User: A tyrosine sits beside a hydrophobic stretch on my target, an MD-2-related lipid-recognition domain-containing protein from Streptomycetaceae. How does a 73-residue minibinder meet it?

Target sequence: MAITWTNAGSSDHLKVSDVSFDPQTPVKGKDLTVTLTGTLNTDVTSGEARSTLKYGIITVLKQNEPLDAAAAGPYAPQIVIPIPADSPSGSYMGSVGLTDQNDQEIACINLSLSLS

Starting binder: DIILDVDKEPENEVKIDDDGDKYSVLKFRYKDKDGDTITARKKFYEDDDVEFDGNELRFKNEDGDSVTLRFNN

In silico complex, binder last:
């Protein structure tokens, strides 16, 4: 089943034009790479990428990774979500939130996916 | 201290109860001690005492016993 996403951001520095996934269909044991493509309206000197994944309403992953600096303009950060091979089948809900050096929101998206 | 080895392809679904509170329903199968396949359903709310660690889901049943579901797909 295809991964779906919605923009959950408010007053974002990254104007997201597309979100893409590799693999396009999630696979147990294969990392899921999420690419947010868009345009930054300001320079980012540092920041954090926060990812969550829930099995139903139960949190199964929380991760926090640093963001590299990026100049205003075209920007397509990638976030890697590990999917263990022994993950249970079923519905998953995810969230990817990016914040800058001032803890201001760069982007926020929600994901919906299934593993089988 | 109950450990259940969950057969492949459990299902979960997020629902909203009559009061507007979200919960998930986990449908899973396991083999009992006689080798029979048992189908079970378990409801979880966000404030329930439940943990997911690795491939294991732990909660307490109505009798207060710790139950561990092991997912090994």
């Amino acid at each position: 089943m295809a991964i779906t996403w919605t923009n959950a951001g408010s007053s974002d520095h990254l104007k997201v034009s597309d979100v893409s996934f590799d693999p396009q269909t999630p696979v147990k044991g294969k990392d899921l790479t999420v690419t947010l493509t868009g345009t930054l309206n300001t320079d980012v000197t540092s920041g954090e990428a926060r990812s969550t994944l829930k099995y139903g309403i139960i949190t199964v992953l929380k991760q926090n990774e640093p963001l590299d600096a990026a100049a205003a303009g075209p920007y397509a950060p990638q976030i890697v979500i590990p999917i263990p091979a022994d993950s249970p089948s079923g519905s998953y809900m995810g969230s990817v939130g990016l914040t800058d050096q001032n803890d201001q929101e760069i982007a926020c998206i929600n994901l919906s996916l299934s593993l089988s | 201290d109950i450990i259940l080895d969950v057969d492949k392809e459990p299902e979960n679904e997020v629902k909203i109860d009559d009061d507007g509170d979200k919960y998930s329903v986990l449908k899973f199968r396991y083999k009992d001690k006689d080798g029979d396949t048992i189908t079970a359903r378990k409801k979880f709310y966000e404030d329930d005492d439940v943990e997911f660690d690795g491939n294991e889901l732990r909660f307490k049943n109505e009798d207060g016993d710790s139950v561990t579901l092991r997912f090994n797909n």

Reply: That tyrosine is Y55, which the binder meets with N12 and L26. The target site continues through G56, I57, I58 and V60, and takes in a second segment from D86 to S91. Every structure and outcome here is computed, with no experiment behind it.

User: Call the best binder so far the parent sequence. Would E9Y/L57P hurt how it sticks to the target?

Reply: Yes, it is predicted to hurt badly, and the design has no reliable placement. In the parent, E9 only grazes the target's S89, while L57 rests against the target's I58. Proline lacks a backbone NH and may disrupt the strand carrying position 57, though the tyrosine could also contribute.

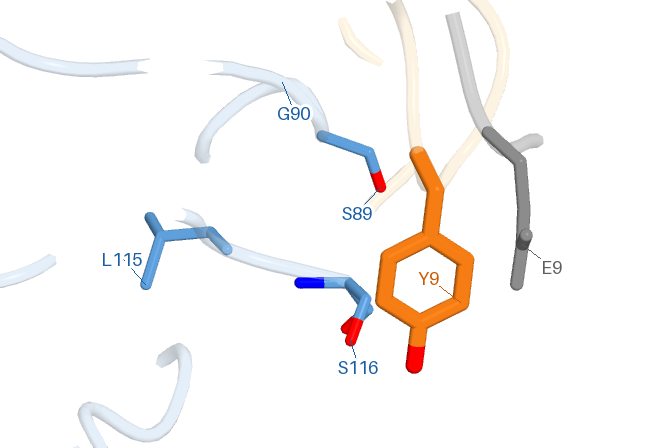
E9Y overlaid on the parent's pose near target S89 and G90, with the old side chain gray, the new one orange and target residues blue. Here and below, any dashes link polar atoms that lie close in one sampled model; a bond that most other predictions lack is treated as absent in the text.

User: Should K8I/S24M be considered a downgrade from the parent?

Reply: No, a predicted upgrade. S24 touches only the target's G56, whereas M24 reaches across Y55, G56, I57 and I58. A long, flexible, nonpolar side chain plausibly suits this greasy stretch. Unlike K8, I8 also brushes the target's Y55 and S89, so the credit cannot be divided. Both substitutions enter the parent sequence.

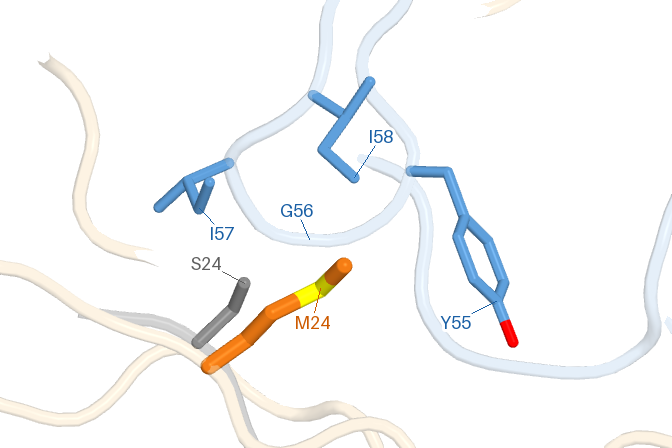
S24M beside target Y55, G56, I57 and I58.

User: True or false: N12H/V14L would outperform the parent.

Reply: False, it is expected to underperform. H12 keeps the asparagine's hydrogen bond to the target's S91 backbone but loses G90. L14 keeps the target's G56 but gives up I57 and M93. Elsewhere, the binder's F52 gains contact with Y55 while M24 loses it. The larger side chains may fit this loop less snugly.

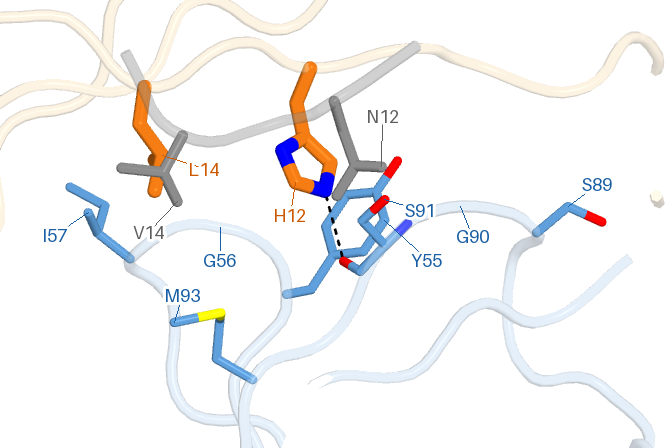
N12H/V14L near target Y55, G56, I57, G90, S91 and M93.

User: True or false: D53L/N72L would cost the binder some binding.

Reply: False, it gains binding in the prediction. Neither position contacts the target steadily, before or after. However, the binder's terminal N73 now forms backbone hydrogen bonds with the target's S89. The effect may be indirect, perhaps through a better-positioned tail, and neither leucine is tested alone. Both are carried forward.

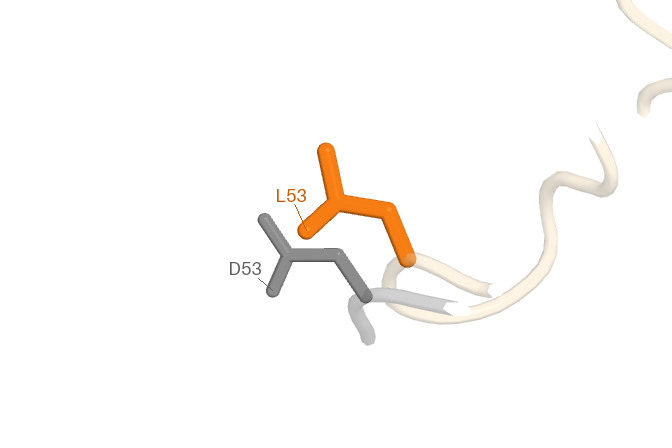
D53L, with no target residue close enough to be drawn.

User: Summarise the binding consequence of P10S/L26Y.

Reply: Sharply reduced predicted binding, with no dependable arrangement of the complex. The parent's P10 lies against the target's S89, and L26 against Y55. Serine could loosen a loop that proline stiffens, and tyrosine could crowd Y55, but these remain guesses.

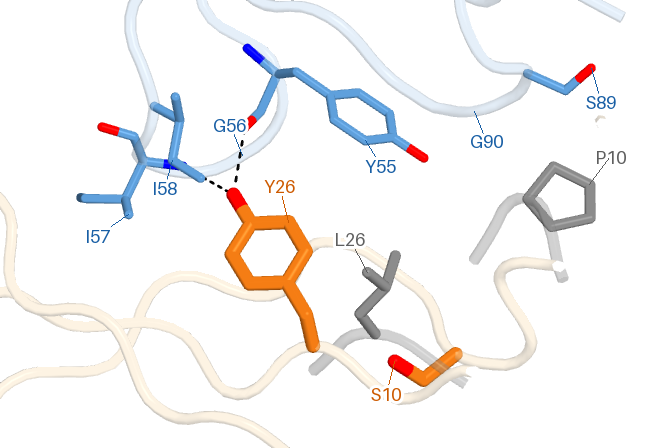
L26Y/P10S near target Y55, G56, S89 and G90.

User: Would N12Q/E13L hurt binding?

Reply: Yes, the modelled loss is large. Q12 still hydrogen-bonds to the target's S91 backbone and adds a bond to Y55, but it loses the asparagine's close fit against G90 and S91. L13 drops the glutamate's faint touch on S91. The binder's M24 and L26 also lose Y55, and its E46 loses a salt bridge to the target's K54. An extra hydrogen bond apparently cannot make up for the disturbed packing.

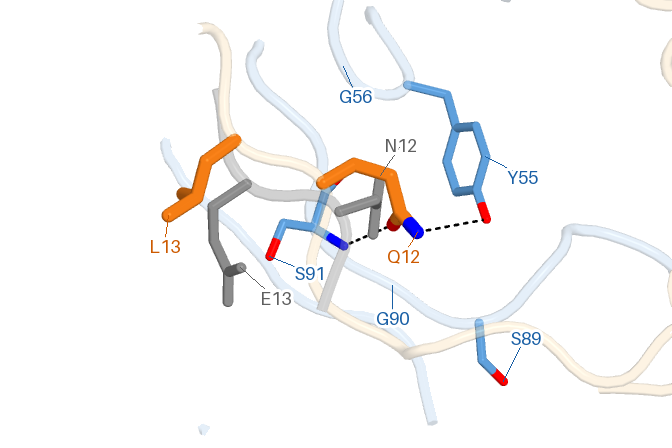
N12Q/E13L beside target Y55, G90 and S91.

User: Is I3L a step down from the parent?

Reply: No, essentially a lateral move in the prediction. Neither side chain has a lasting contact with the target, and the two are chemically alike. The parent keeps I3.

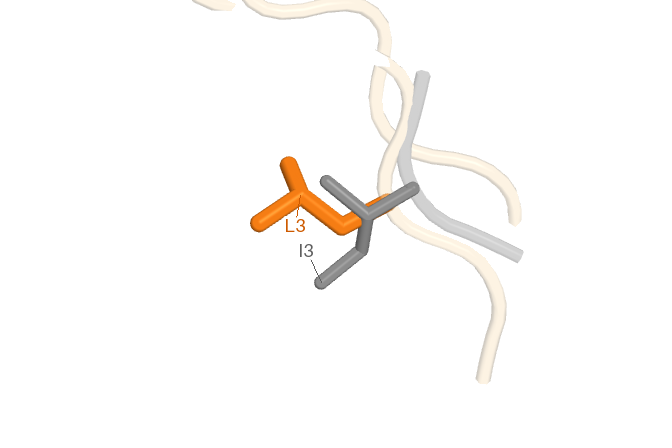
I3L, with no target residue within drawing range.

User: True or false: V14D/F52Q would outperform the parent.

Reply: False, it is predicted to do far worse, and its position on the target is uncertain. The parent's V14 covers the target's G56 and I57, while F52 covers I58, V60 and P88. Putting a charge and an amide against these nonpolar surfaces probably costs hydration with little in return.

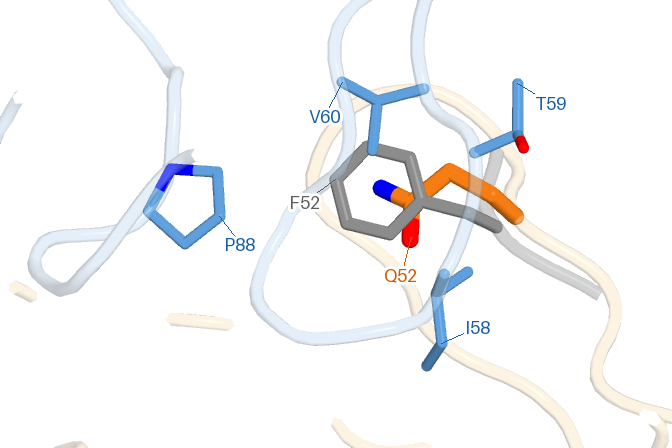
F52Q overlaid on the parent's pose near target I58, V60 and P88.

User: True or false: N12R/V14L would cost some binding.

Reply: True, the expected loss is large, and no trustworthy pose emerges. N12 normally nestles among the target's Y55, G90 and S91, where arginine may be too long. V14L, at the contact with G56 and I57, also appears in the milder N12H/V14L setback. That casts suspicion on arginine, although the parent has changed in between.

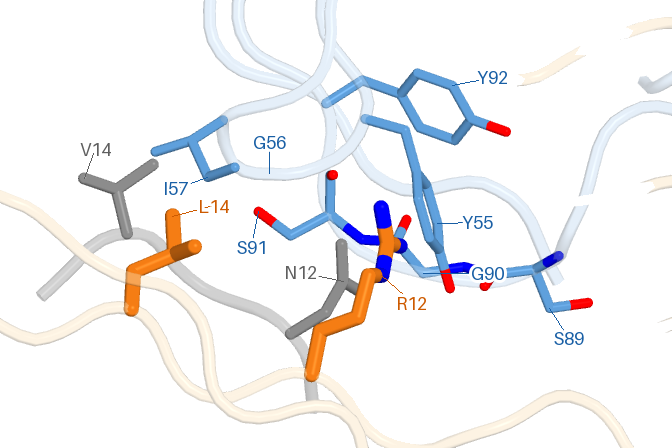
N12R/V14L overlaid on the parent's pose near target Y55, G56, I57, G90 and S91.

User: What does L57I do to binding?

Reply: It reduces predicted binding. Both side chains touch the target's I58, and the binder's V14 even gains M93, but the hydrogen bonds between the binder's N73 and the target's S89 disappear. Isoleucine branches closer to the backbone, which might shift the neighbouring strand and tail. Hydrophobicity alone seems insufficient here.

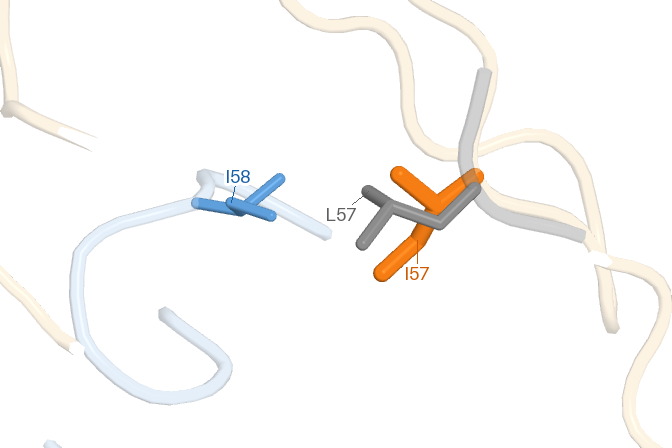
L57I beside target I58.

User: Would F44E/L57K hurt how the binder sticks?

Reply: Yes, severely in the prediction, which finds no convincing docked arrangement. In the parent, F44 skims the target's I57 and L57 meets I58. Charges are probably poor partners for these isoleucines, and they may also unsettle the binder's own packing.

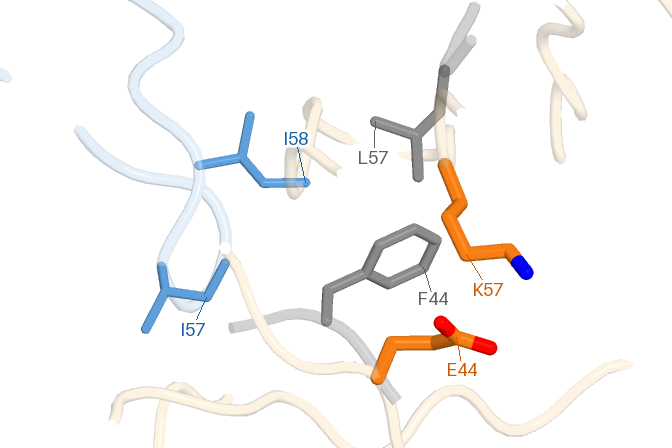
L57K/F44E overlaid on the parent's pose near target I57 and I58.

User: Should F52L count as a downgrade?

Reply: No, it is a computed upgrade. Leucine keeps the target's V60 and P88 and trades I58 for Y55, while the binder's V14 gains M93. A smaller side chain that is still nonpolar may let the surfaces settle together better. This substitution stands alone, so it earns the credit, and it joins the parent sequence.

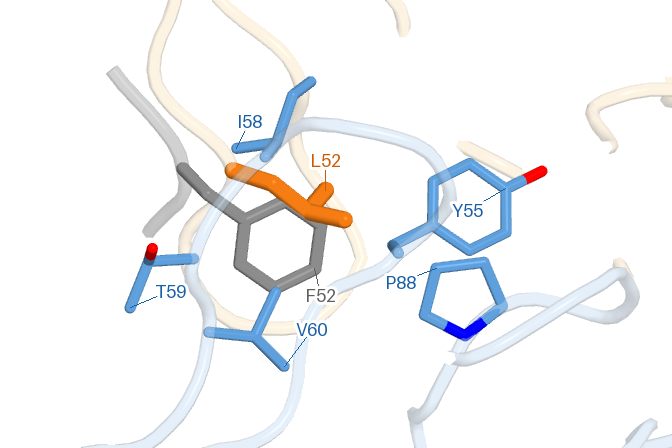
F52L among target Y55, I58, V60 and P88.

User: True or false: V50K/F71Y would beat the parent.

Reply: False, it is expected to fall far short. K50 touches the target's I57 as well as the valine's partner I58, but brings a charge to that nonpolar patch. Y71 keeps the target's P88 and adds a hydrogen bond to the D86 backbone, yet loses the phenylalanine's contact with Y55. The binder's L26 loses Y55 too. Either the charge or the poorer coverage of Y55 could be responsible.

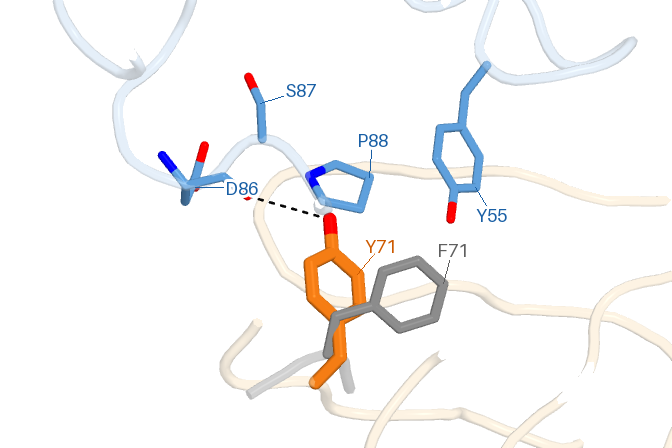
F71Y near target Y55, D86, S87 and P88.

User: True or false: E46Q/L52F would give up some binding.

Reply: True, a great deal in the prediction. Q46 still touches the target's I57 but, being neutral, loses the salt bridge to K54. F52 returns to the target's I58 at the expense of Y55, undoing the earlier gain. The drop is steeper than that gain, suggesting that the glutamate's charge matters as well.

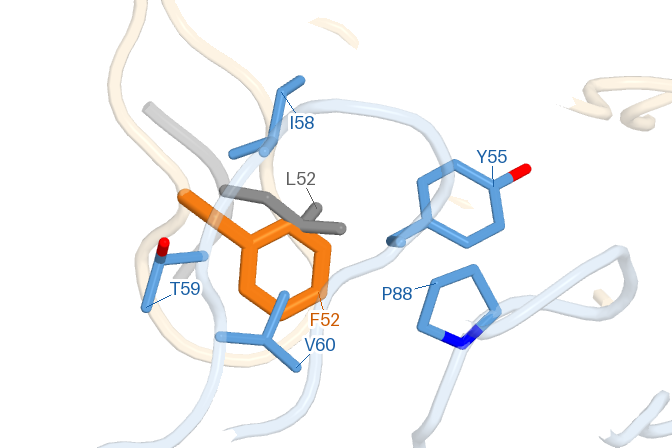
L52F near target Y55, I58, V60 and P88.

User: Summarise the effect of D18K on binding.

Reply: Predicted binding is essentially unaltered. This loop position makes no regular contact with the target as either residue, which probably explains why reversing its charge is tolerated. D18 stays.

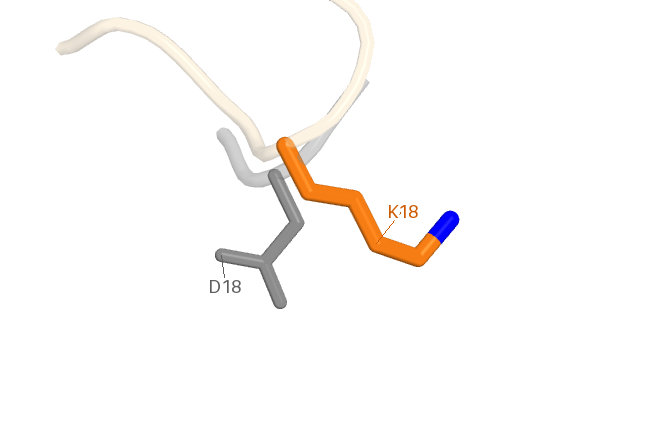
D18K, with no target residue near enough to show.

User: Would E51Q hurt binding?

Reply: No, the prediction shows no real effect. Glutamate and glutamine both just brush the target's I58, so the charge seems to contribute little. The binder's L57 loses its contact with I58 without an evident penalty. The parent keeps E51.

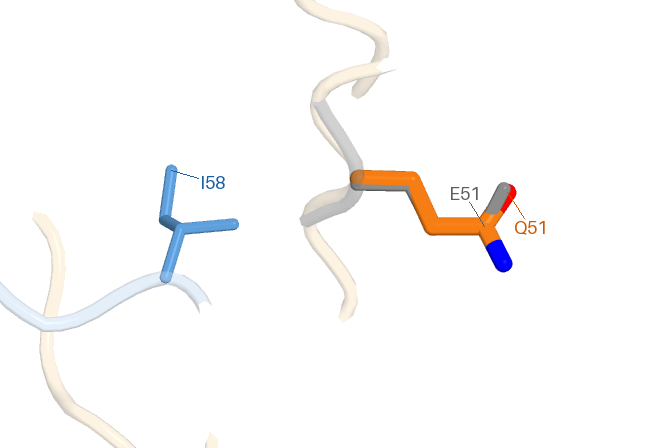
E51Q beside target I58.

User: Which design comes out best, and what does this target want?

Reply: The best carries K8I/S24M/F52L/D53L/N72L. It is predicted to bind far better than the start, with a confidently modelled interface.

Final binder: DIILDVDIEPENEVKIDDDGDKYMVLKFRYKDKDGDTITARKKFYEDDDVELLGNELRFKNEDGDSVTLRFLN

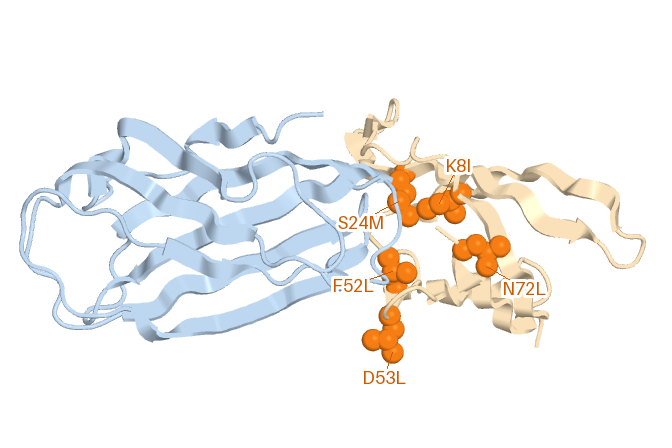
The whole final complex, with the target pale blue, the binder pale orange and the side chains that differ from the start as orange spheres.

The predictions favor well-fitted nonpolar coverage of the target's Y55 and the surface around it. On the binder, that means a flexible M24 spanning Y55 to I58, L26 and F71 against Y55, and leucine over phenylalanine at position 52, facing Y55, V60 and P88. Compact valines at 14 and 50 meet I57 and I58 respectively, and leucine is preferred to isoleucine at 57.

Around that patch, they favor keeping the binder's P10 against S89, a short N12 bonded to the S91 backbone, an acidic E46 paired with K54, and the N73 backbone bonded to S89. Designs fare worse when they put charged or polar groups on the hydrophobic patch, proline at binder position 57, or larger residues at 12 and 14, though most of that evidence comes from paired substitutions. A new hydrogen bond is best avoided if it comes at the price of packing around Y55.